Q: What is the target?

A: A ComR tetratricopeptide domain-containing protein from Streptococcus, possibly just one domain of it.

Q: Here is the target sequence: MLKPINHQIIEESTNYQHKLVVYVFEAKYYLEVENDKEKVEELYEKAIAFAKMLNDDILVKYLKMEKENDLARF

And the starting nanobody: QVQLQESGGGLVQAGGSLRLSCAASGSIISKFDLGWYRQAPGKQRELVAVIVGKDDTYADSVKGRFTISRDNAKNTVYLQMDSLRPEDTAVYYCNADAKTPSLEDYWGQGTQVTVSS

This is the structural model for those sequences.
């Protein structure tokens, strides 16, 4: 039997997902355009925090790998 | 390794305040981000707040009421909880989240926060 979905939880998840996507996009901008290692690291860590708020362990690991790969390009 | 020691939990009336502390130690502590999670009975553990660079990141449910901060000299992270509500009742855990995928996370033992109406 399926539990009712909490409307507030759905709204929070959508908000966190949007913020995560924006932070990853900004990290790529600073990687490719500004060449700013500190900003790239900071923006990835923000994205990872929102992935944790989604309780998405697979996405957390994926973003940590992406961060490490991108920071290694410096 | 990393060791985490929480303190500051307790019983407080709604509208009240508490300050949680987490003393972190270990030779590799710089490879971790420190933050706070909480878990109410029968619910999933949720991230409450984490320090990311110069910015702090908060769950929407606590934004504006809770403040995370760090004393770098003591390797101690704090959670100032103001305007507490009964729904904030939970065990609060300090967490050391690995910055790289090759390291595992570390958790404190937890400290109970109970907010009575």
């Amino acid at each position: 039997m399926l539990k009712p979905i909490n409307h507030q939880i759905i709204e929070e998840s959508t908000n966190y997902q949007h913020k995560l996507v924006v932070y990853v996009f900004e990290a790529k901008y600073y990687l490719e355009v500004e060449n700013d290692k500190e900003k790239v690291e900071e923006l990835y860590e923000k994205a990872i925090a929102f992935a944790k708020m989604l309780n998405d362990d697979i996405l957390v690991k994926y973003l940590k790998m992406e961060k490490e790969n991108d920071l290694a390009r410096f | 390794q990393v060791q985490l020691q929480e303190s500051g939990g307790g019983l407080v009336q709604a509208g009240g305040s508490l300050r949680l502390s987490c003393a972190a130690s270990g030779s590799i502590i710089s490879k971790f981000d420190l933050g706070w999670y909480r878990q109410a009975p029968g619910k999933q553990r949720e991230l409450v707040a984490v320090i990311v660079g110069k910015d702090d990141t908060y769950a929407d449910s606590v934004k504006g009421r809770f403040t995370i901060s760090r004393d770098n000299a003591k390797n101690t992270v704090y959670l100032q909880m103001d305007s507490l509500r009964p729904e904030d009742t939970a065990v609060y855990y300090c967490n050391a989240d690995a910055k790289t995928p090759s390291l595992e996370d570390y958790w404190g033992q937890g400290t109970q926060v109970t907010v009575s109406s």

Where do they meet?

A: On target helices where Ala49, Phe50 and Met53 form a nonpolar patch among charged residues, including Glu45, Lys46, Lys52 and Lys64. Numbering is sequential along each chain, not an antibody scheme. All structures and outcomes here are computed predictions, not lab results.

Q: The first design makes Asp55→Asn in CDR2, with Asp97→His and Ala98→Leu in CDR3. Asp55 salt-bridges target Lys46, Asp97 bridges target Lys52 and Lys64, and Ala98 has a backbone hydrogen bond to that Lys64. Is binding increased, decreased or unchanged?

A: Greatly decreased, by prediction. No reliable pose emerges, so blaming the lost salt bridges is only an inference.

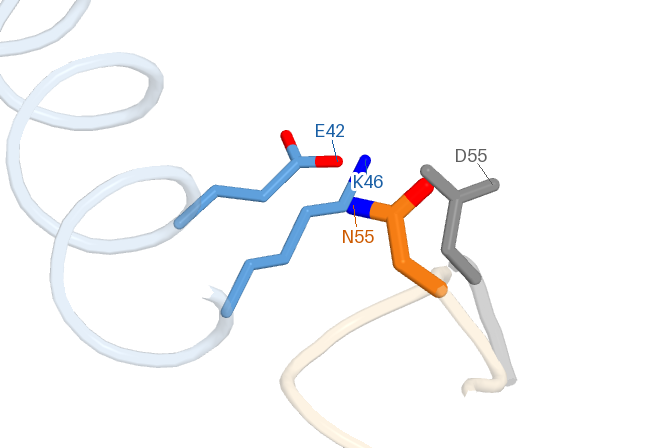
Asp55→Asn laid onto the earlier pose, with the old side chain gray, the new one orange, and target Glu42 and Lys46 blue. The close-ups each come from a single predicted structure, whose polar contacts are dashed; the text counts only contacts that most of the models share.

Q: Binder Asp33, in CDR1, and Gly53 lie near target Glu45, while Asp105 grazes target Lys64. Would Asp33→Ser, Gly53→Asp and Asp105→Val tighten or loosen the grip?

A: Loosen it sharply, as modelled. The binder cannot be placed confidently, and no one substitution can be blamed.

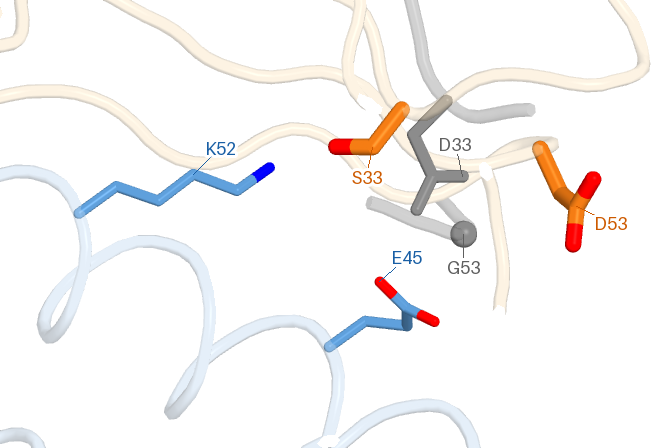
Asp33→Ser and Gly53→Asp with target Glu45 and Lys52.

Q: Is binding preserved with Gly53→Asn alone, at the glycine brushing target Glu45?

A: No, predicted binding is reduced. The pose is uncertain; perhaps CDR2 needs glycine's small size or flexibility here.

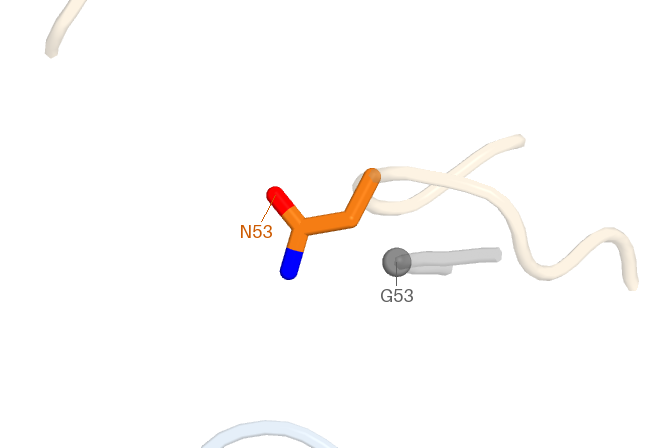
Gly53→Asn, with no target residue close enough to draw.

Q: Next come Asp55→Ala, Ala98→Leu and Lys99→Gln. Asp55 pairs with target Lys46 but sits near target Glu42; the other two make backbone hydrogen bonds to target Lys64 and Lys67, respectively. Better or worse than the start?

A: Far better in predicted binding, making this the current lead. Ala55 rests against target Glu45 and Lys46, Leu98 keeps the backbone bond, and Gln99 only skims target Lys64. Binder Asp33 trades repulsion from target Glu45 for salt bridges to target Lys52 and Lys64. Less crowding of negative charges may help, though the substitutions came together.

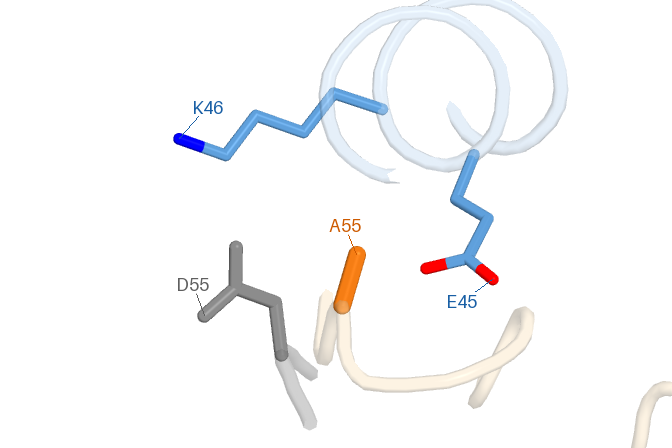
Asp55→Ala with target Glu45 and Lys46, the old binder laid onto the new pose.

Q: In this lead, Val50 in CDR2 sits against target Ala49, while Gly53 and Ser102 graze target Glu45 and Lys61. Do Val50→Ile, Gly53→Ile and Ser102→Asn improve or spoil binding?

A: They are predicted to spoil it badly, leaving no dependable pose to explain why.

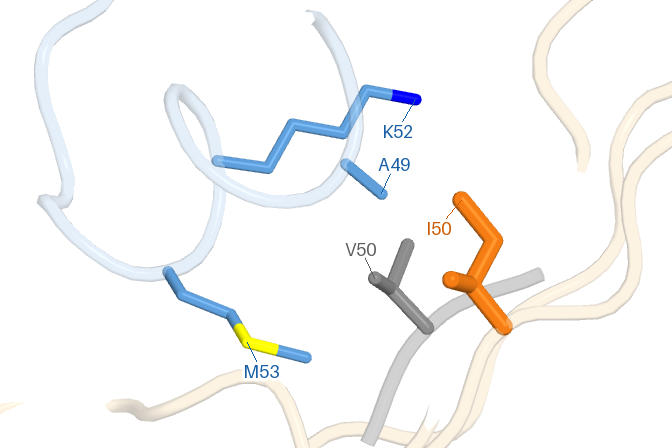
Val50→Ile with target Ala49, Lys52 and Met53.

Q: Could Ala55→Pro, Ala59→Ser and Leu103→Val give a tighter hold? Ala55 meets target Glu45 and Lys46, Ala59 skims target Tyr16 and Met53, and Leu103 in CDR3 lies against target Asp57, Ile58 and Lys61.

A: No, the modelled hold stays similar, so the lead stands. Pro55 and Ser59 keep their predecessors' contacts. The shorter Val103 only grazes target Lys61, at no evident net cost.

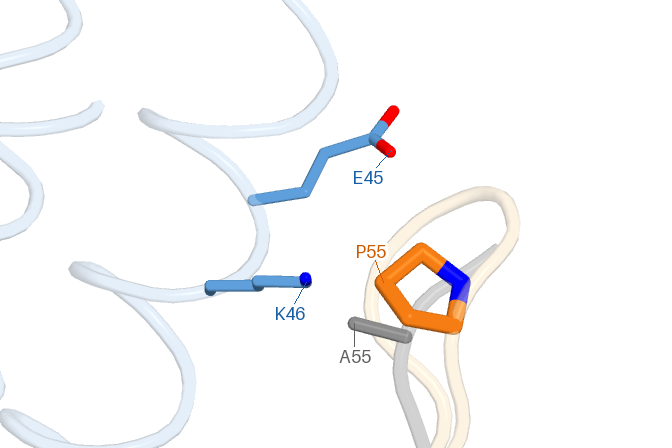
Ala55→Pro with target Glu45 and Lys46.

Q: How would you classify Val50→Ile alone, at the contact with target Ala49?

A: Predicted binding is greatly decreased. Ile50 meets target Lys52 instead, binder Asp33 loses its bridge to that lysine, and binder Thr57 leaves target Ala49. One extra carbon probably crowds a snug spot.

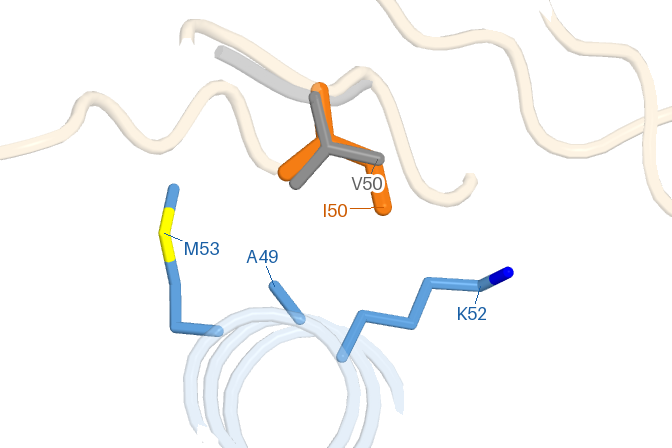
Val50→Ile beside target Ala49, Lys52 and Met53.

Q: Asp105 in CDR3 has no steady target contact in the lead. Would Asp105→Asn tighten or loosen the grip?

A: Neither, the prediction suggests. Asn105 also lacks a steady partner, so this charge seems dispensable.

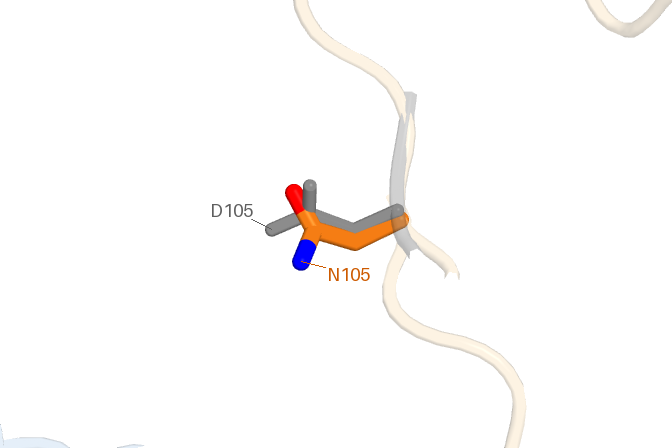
Asp105→Asn, with no target residue in drawing range.

Q: Is binding preserved with Asp97→Tyr, Pro101→Asp and Leu103→His? Asp97 bridges target Lys52 and Lys64, Pro101 nestles against target Lys64, Met65 and Glu68, and Leu103 covers target Asp57, Ile58 and Lys61.

A: No, it is predicted to fall. Tyr97 touches target Lys64 but cannot form salt bridges, Asp101 finds no stable contact, and His103 keeps only target Lys61. Lost charge pairing and lost packing may both matter.

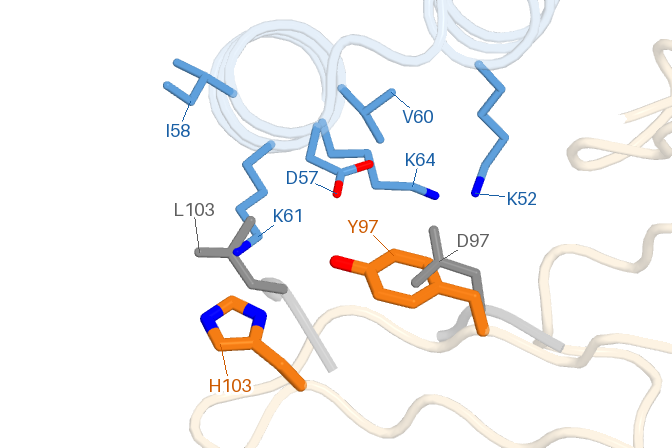
Asp97→Tyr and Leu103→His with target Lys52, Asp57, Ile58, Lys61 and Lys64.

Q: Binder Leu98 has that backbone bond to target Lys64. Does Leu98→Gly bind better or worse than the current lead?

A: Neither; computed binding is about the same. Gly98 keeps the bond, which needs no side chain, although binder Pro101 and Leu103 lose some packing.

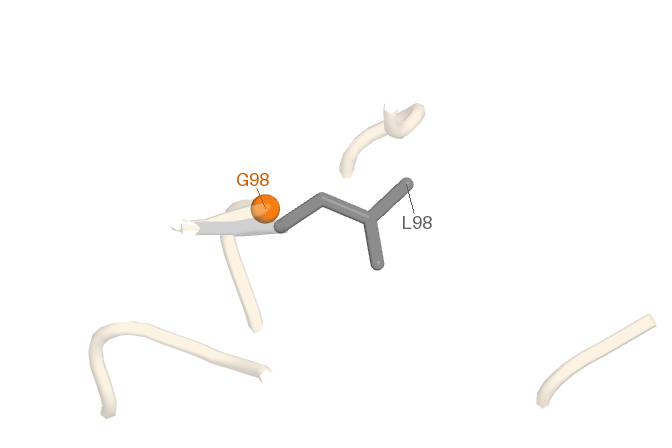
Leu98→Gly, with no target residue near enough to show.

Q: Does Leu98→Met, at the same backbone contact, tend to improve or spoil binding?

A: It seems to do neither in the prediction. The bond persists, again suggesting that the backbone matters most here. Leu98 stays.

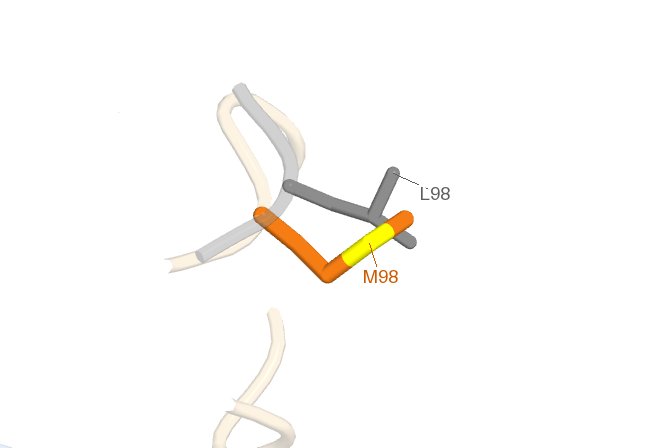
Leu98→Met, with no target residue close enough to draw.

Q: Binder Thr57 in CDR2 lies on target Ala49, Phe50 and Met53. Could Thr57→Val give a tighter hold?

A: Yes, a tighter predicted hold, and this becomes the current lead. Val57 touches the same residues. Swapping a hydroxyl for a methyl preserves the shape and probably suits this nonpolar patch better.

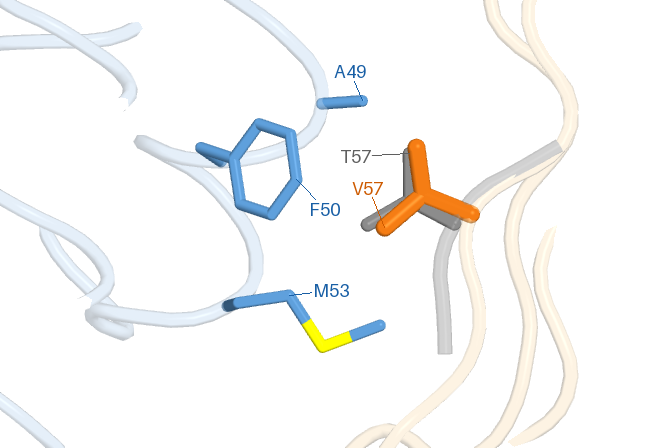
Thr57→Val with target Ala49, Phe50 and Met53.

Q: Classify Ala55→Pro, Leu98→Val and Ser102→Tyr. Ala55 contacts target Glu45 and Lys46, Leu98 bonds to target Lys64, and Ser102 brushes target Lys61.

A: Expected binding is greatly decreased. The pose shifts: Pro55 and Tyr102 merely graze target Lys46 and Met65, Val98 loses the backbone bond, and binder Asp33 loses both salt bridges. Pro55 was tolerated earlier, so the CDR3 changes or the combination may be responsible.

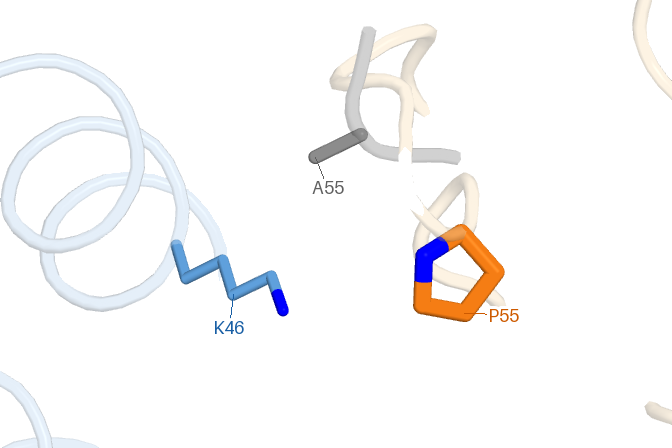
Ala55→Pro with target Lys46, the old binder laid onto the new pose.

Q: Would Val50→Ile, Val57→Glu and Thr100→Gln tighten or loosen the grip? Val50 meets target Ala49, Val57 covers the nonpolar patch, and Thr100 skims target Lys64 and Glu68.

A: Loosen it, as modelled. Ile50 spreads onto target Lys52 and Met53, Glu57 loses that methionine, and Gln100 only skims target Lys64. Binder Asp33 again loses its bridge to target Lys52. Crowding and a charge on the nonpolar patch are both plausible causes.

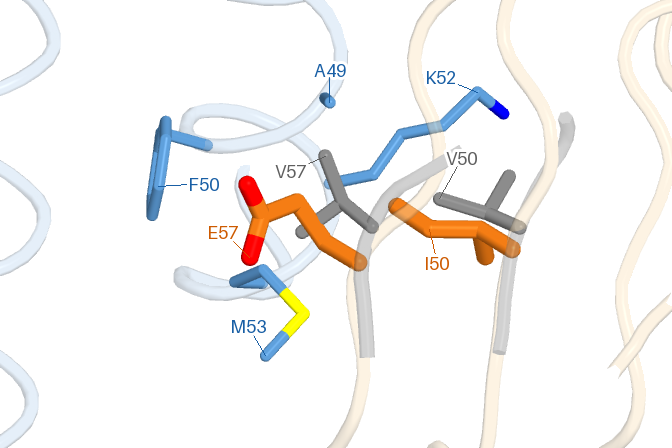
Val57→Glu and Val50→Ile with target Ala49, Phe50, Lys52 and Met53.

Q: Binder Gln99 just reaches target Lys64. Is binding preserved with Gln99→Arg?

A: Yes, predicted binding is essentially preserved. Arg99 gains a salt bridge to target Glu45 but approaches the target's positive Lys67, and the effects may cancel.

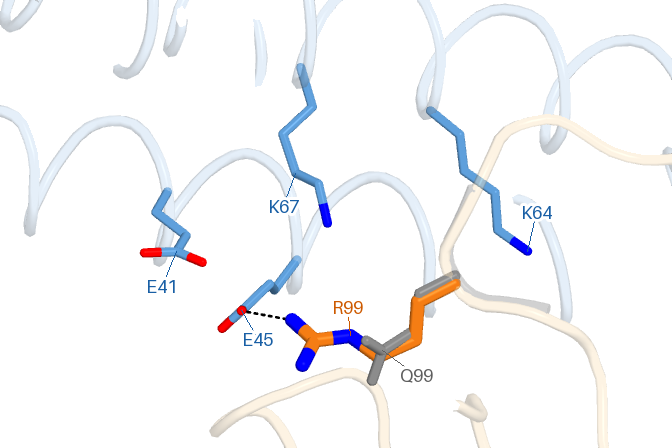
Gln99→Arg with target Glu41, Glu45, Lys64 and Lys67.

Q: Binder Thr100 lightly touches target Lys64 and Glu68. Is Thr100→Leu better or worse than the current lead?

A: About the same in predicted binding, so the lead is unchanged. Leu100 makes the same glancing contacts, probably burying little extra surface.

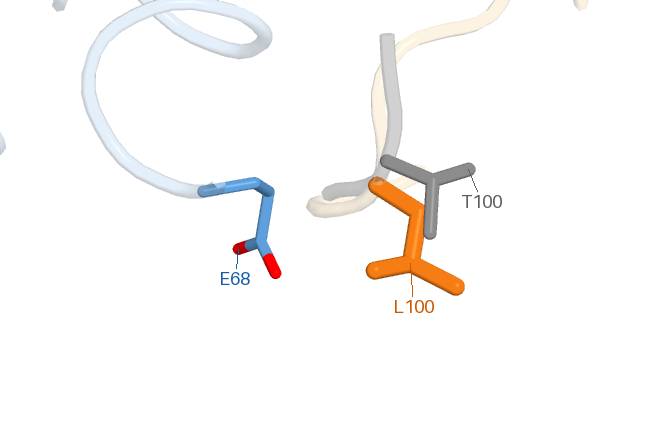
Thr100→Leu with target Glu68.

Q: Do Val50→Ile, Asp97→Ile and Leu103→Trp improve or spoil binding? Val50 contacts target Ala49, Asp97 pairs with target Lys52 and Lys64, and Leu103 covers target Asp57, Ile58 and Lys61.

A: They are expected to spoil it severely. Ile50 again presses on target Lys52, Ile97 forfeits both bridges, and Trp103 retains only target Lys61. Binder Leu98 and Pro101 also lose contacts, suggesting a poorly seated CDR3, though Val50→Ile was very costly even alone.

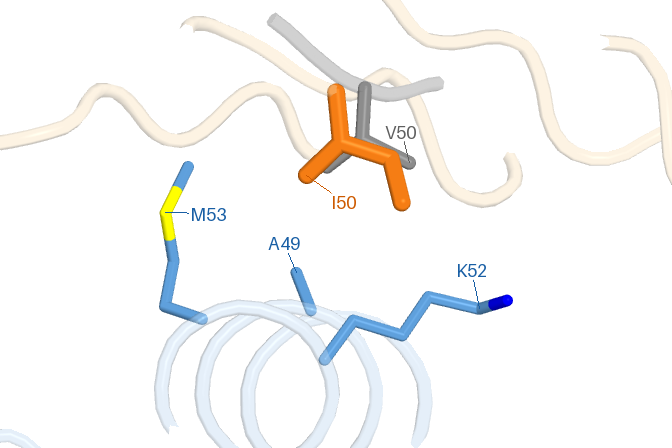
Val50→Ile near target Ala49, Lys52 and Met53.

Q: Could Lys54→Arg, Ala55→Tyr and Pro101→Lys tighten the hold? Lys54 has a salt bridge to target Glu38 and a backbone bond to target Glu45. Ala55 meets target Glu45 and Lys46, and Pro101 meets target Lys64, Met65 and Glu68.

A: No, the predicted hold is far looser. Arg54 loses both bonds, Tyr55 lies on target Lys46, Ala49 and Phe50, and Lys101 leaves target Lys64 while gaining a backbone bond to target Glu68. Binder Asp33 and Leu103 lose contacts too, so the larger side chains may disturb the overall fit.

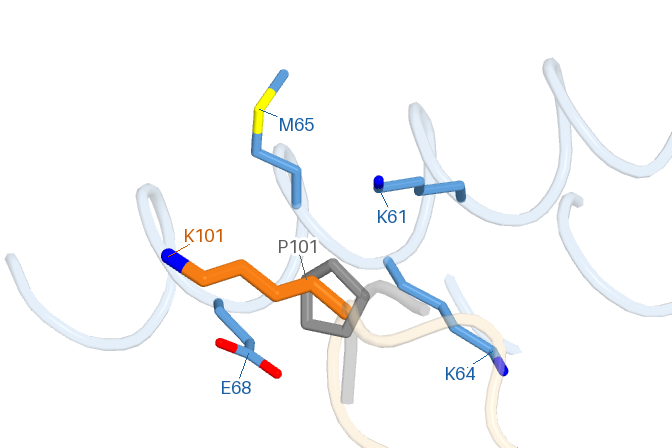
Pro101→Lys with target Lys61, Lys64, Met65 and Glu68.

Q: Which design is best overall?

A: The one carrying Asp55→Ala, Thr57→Val, Ala98→Leu and Lys99→Gln. It is predicted to bind far better than the start, with a confidently modelled interface.

Its sequence is: QVQLQESGGGLVQAGGSLRLSCAASGSIISKFDLGWYRQAPGKQRELVAVIVGKADVYADSVKGRFTISRDNAKNTVYLQMDSLRPEDTAVYYCNADLQTPSLEDYWGQGTQVTVSS

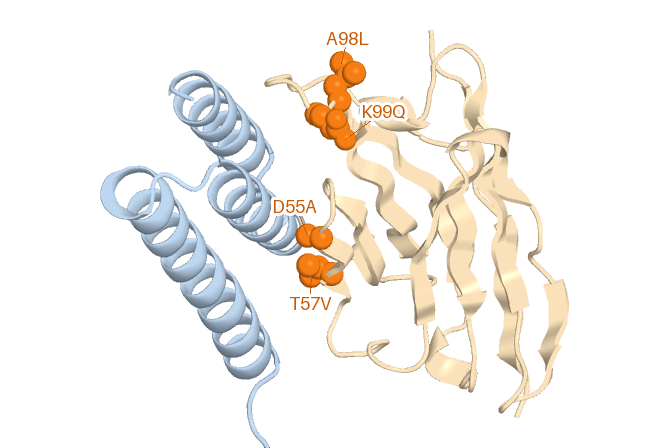
The final complex, with the target pale blue, the binder pale orange and side chains that differ from the start as orange spheres.

Q: What does this target want from a binder?

A: The predictions favor compact nonpolar side chains in CDR2: Val50 against target Ala49, Val57 across the nonpolar patch, and probably a small, uncharged residue at binder position 55. They also favor keeping binder Asp33 and Asp97 paired with target Lys52 and Lys64, and binder Lys54 with target Glu38. In CDR3, Pro101 and Leu103 supply packing and position 98 a backbone bond, while positions 98, 99, 100 and 105 tolerate the single substitutions tried.

They disfavor isoleucine at binder position 50 and replacing Gly53. Removing the paired aspartates, putting a charge on the nonpolar patch and adding bulky aromatics also look risky, though that evidence comes only from combined substitutions.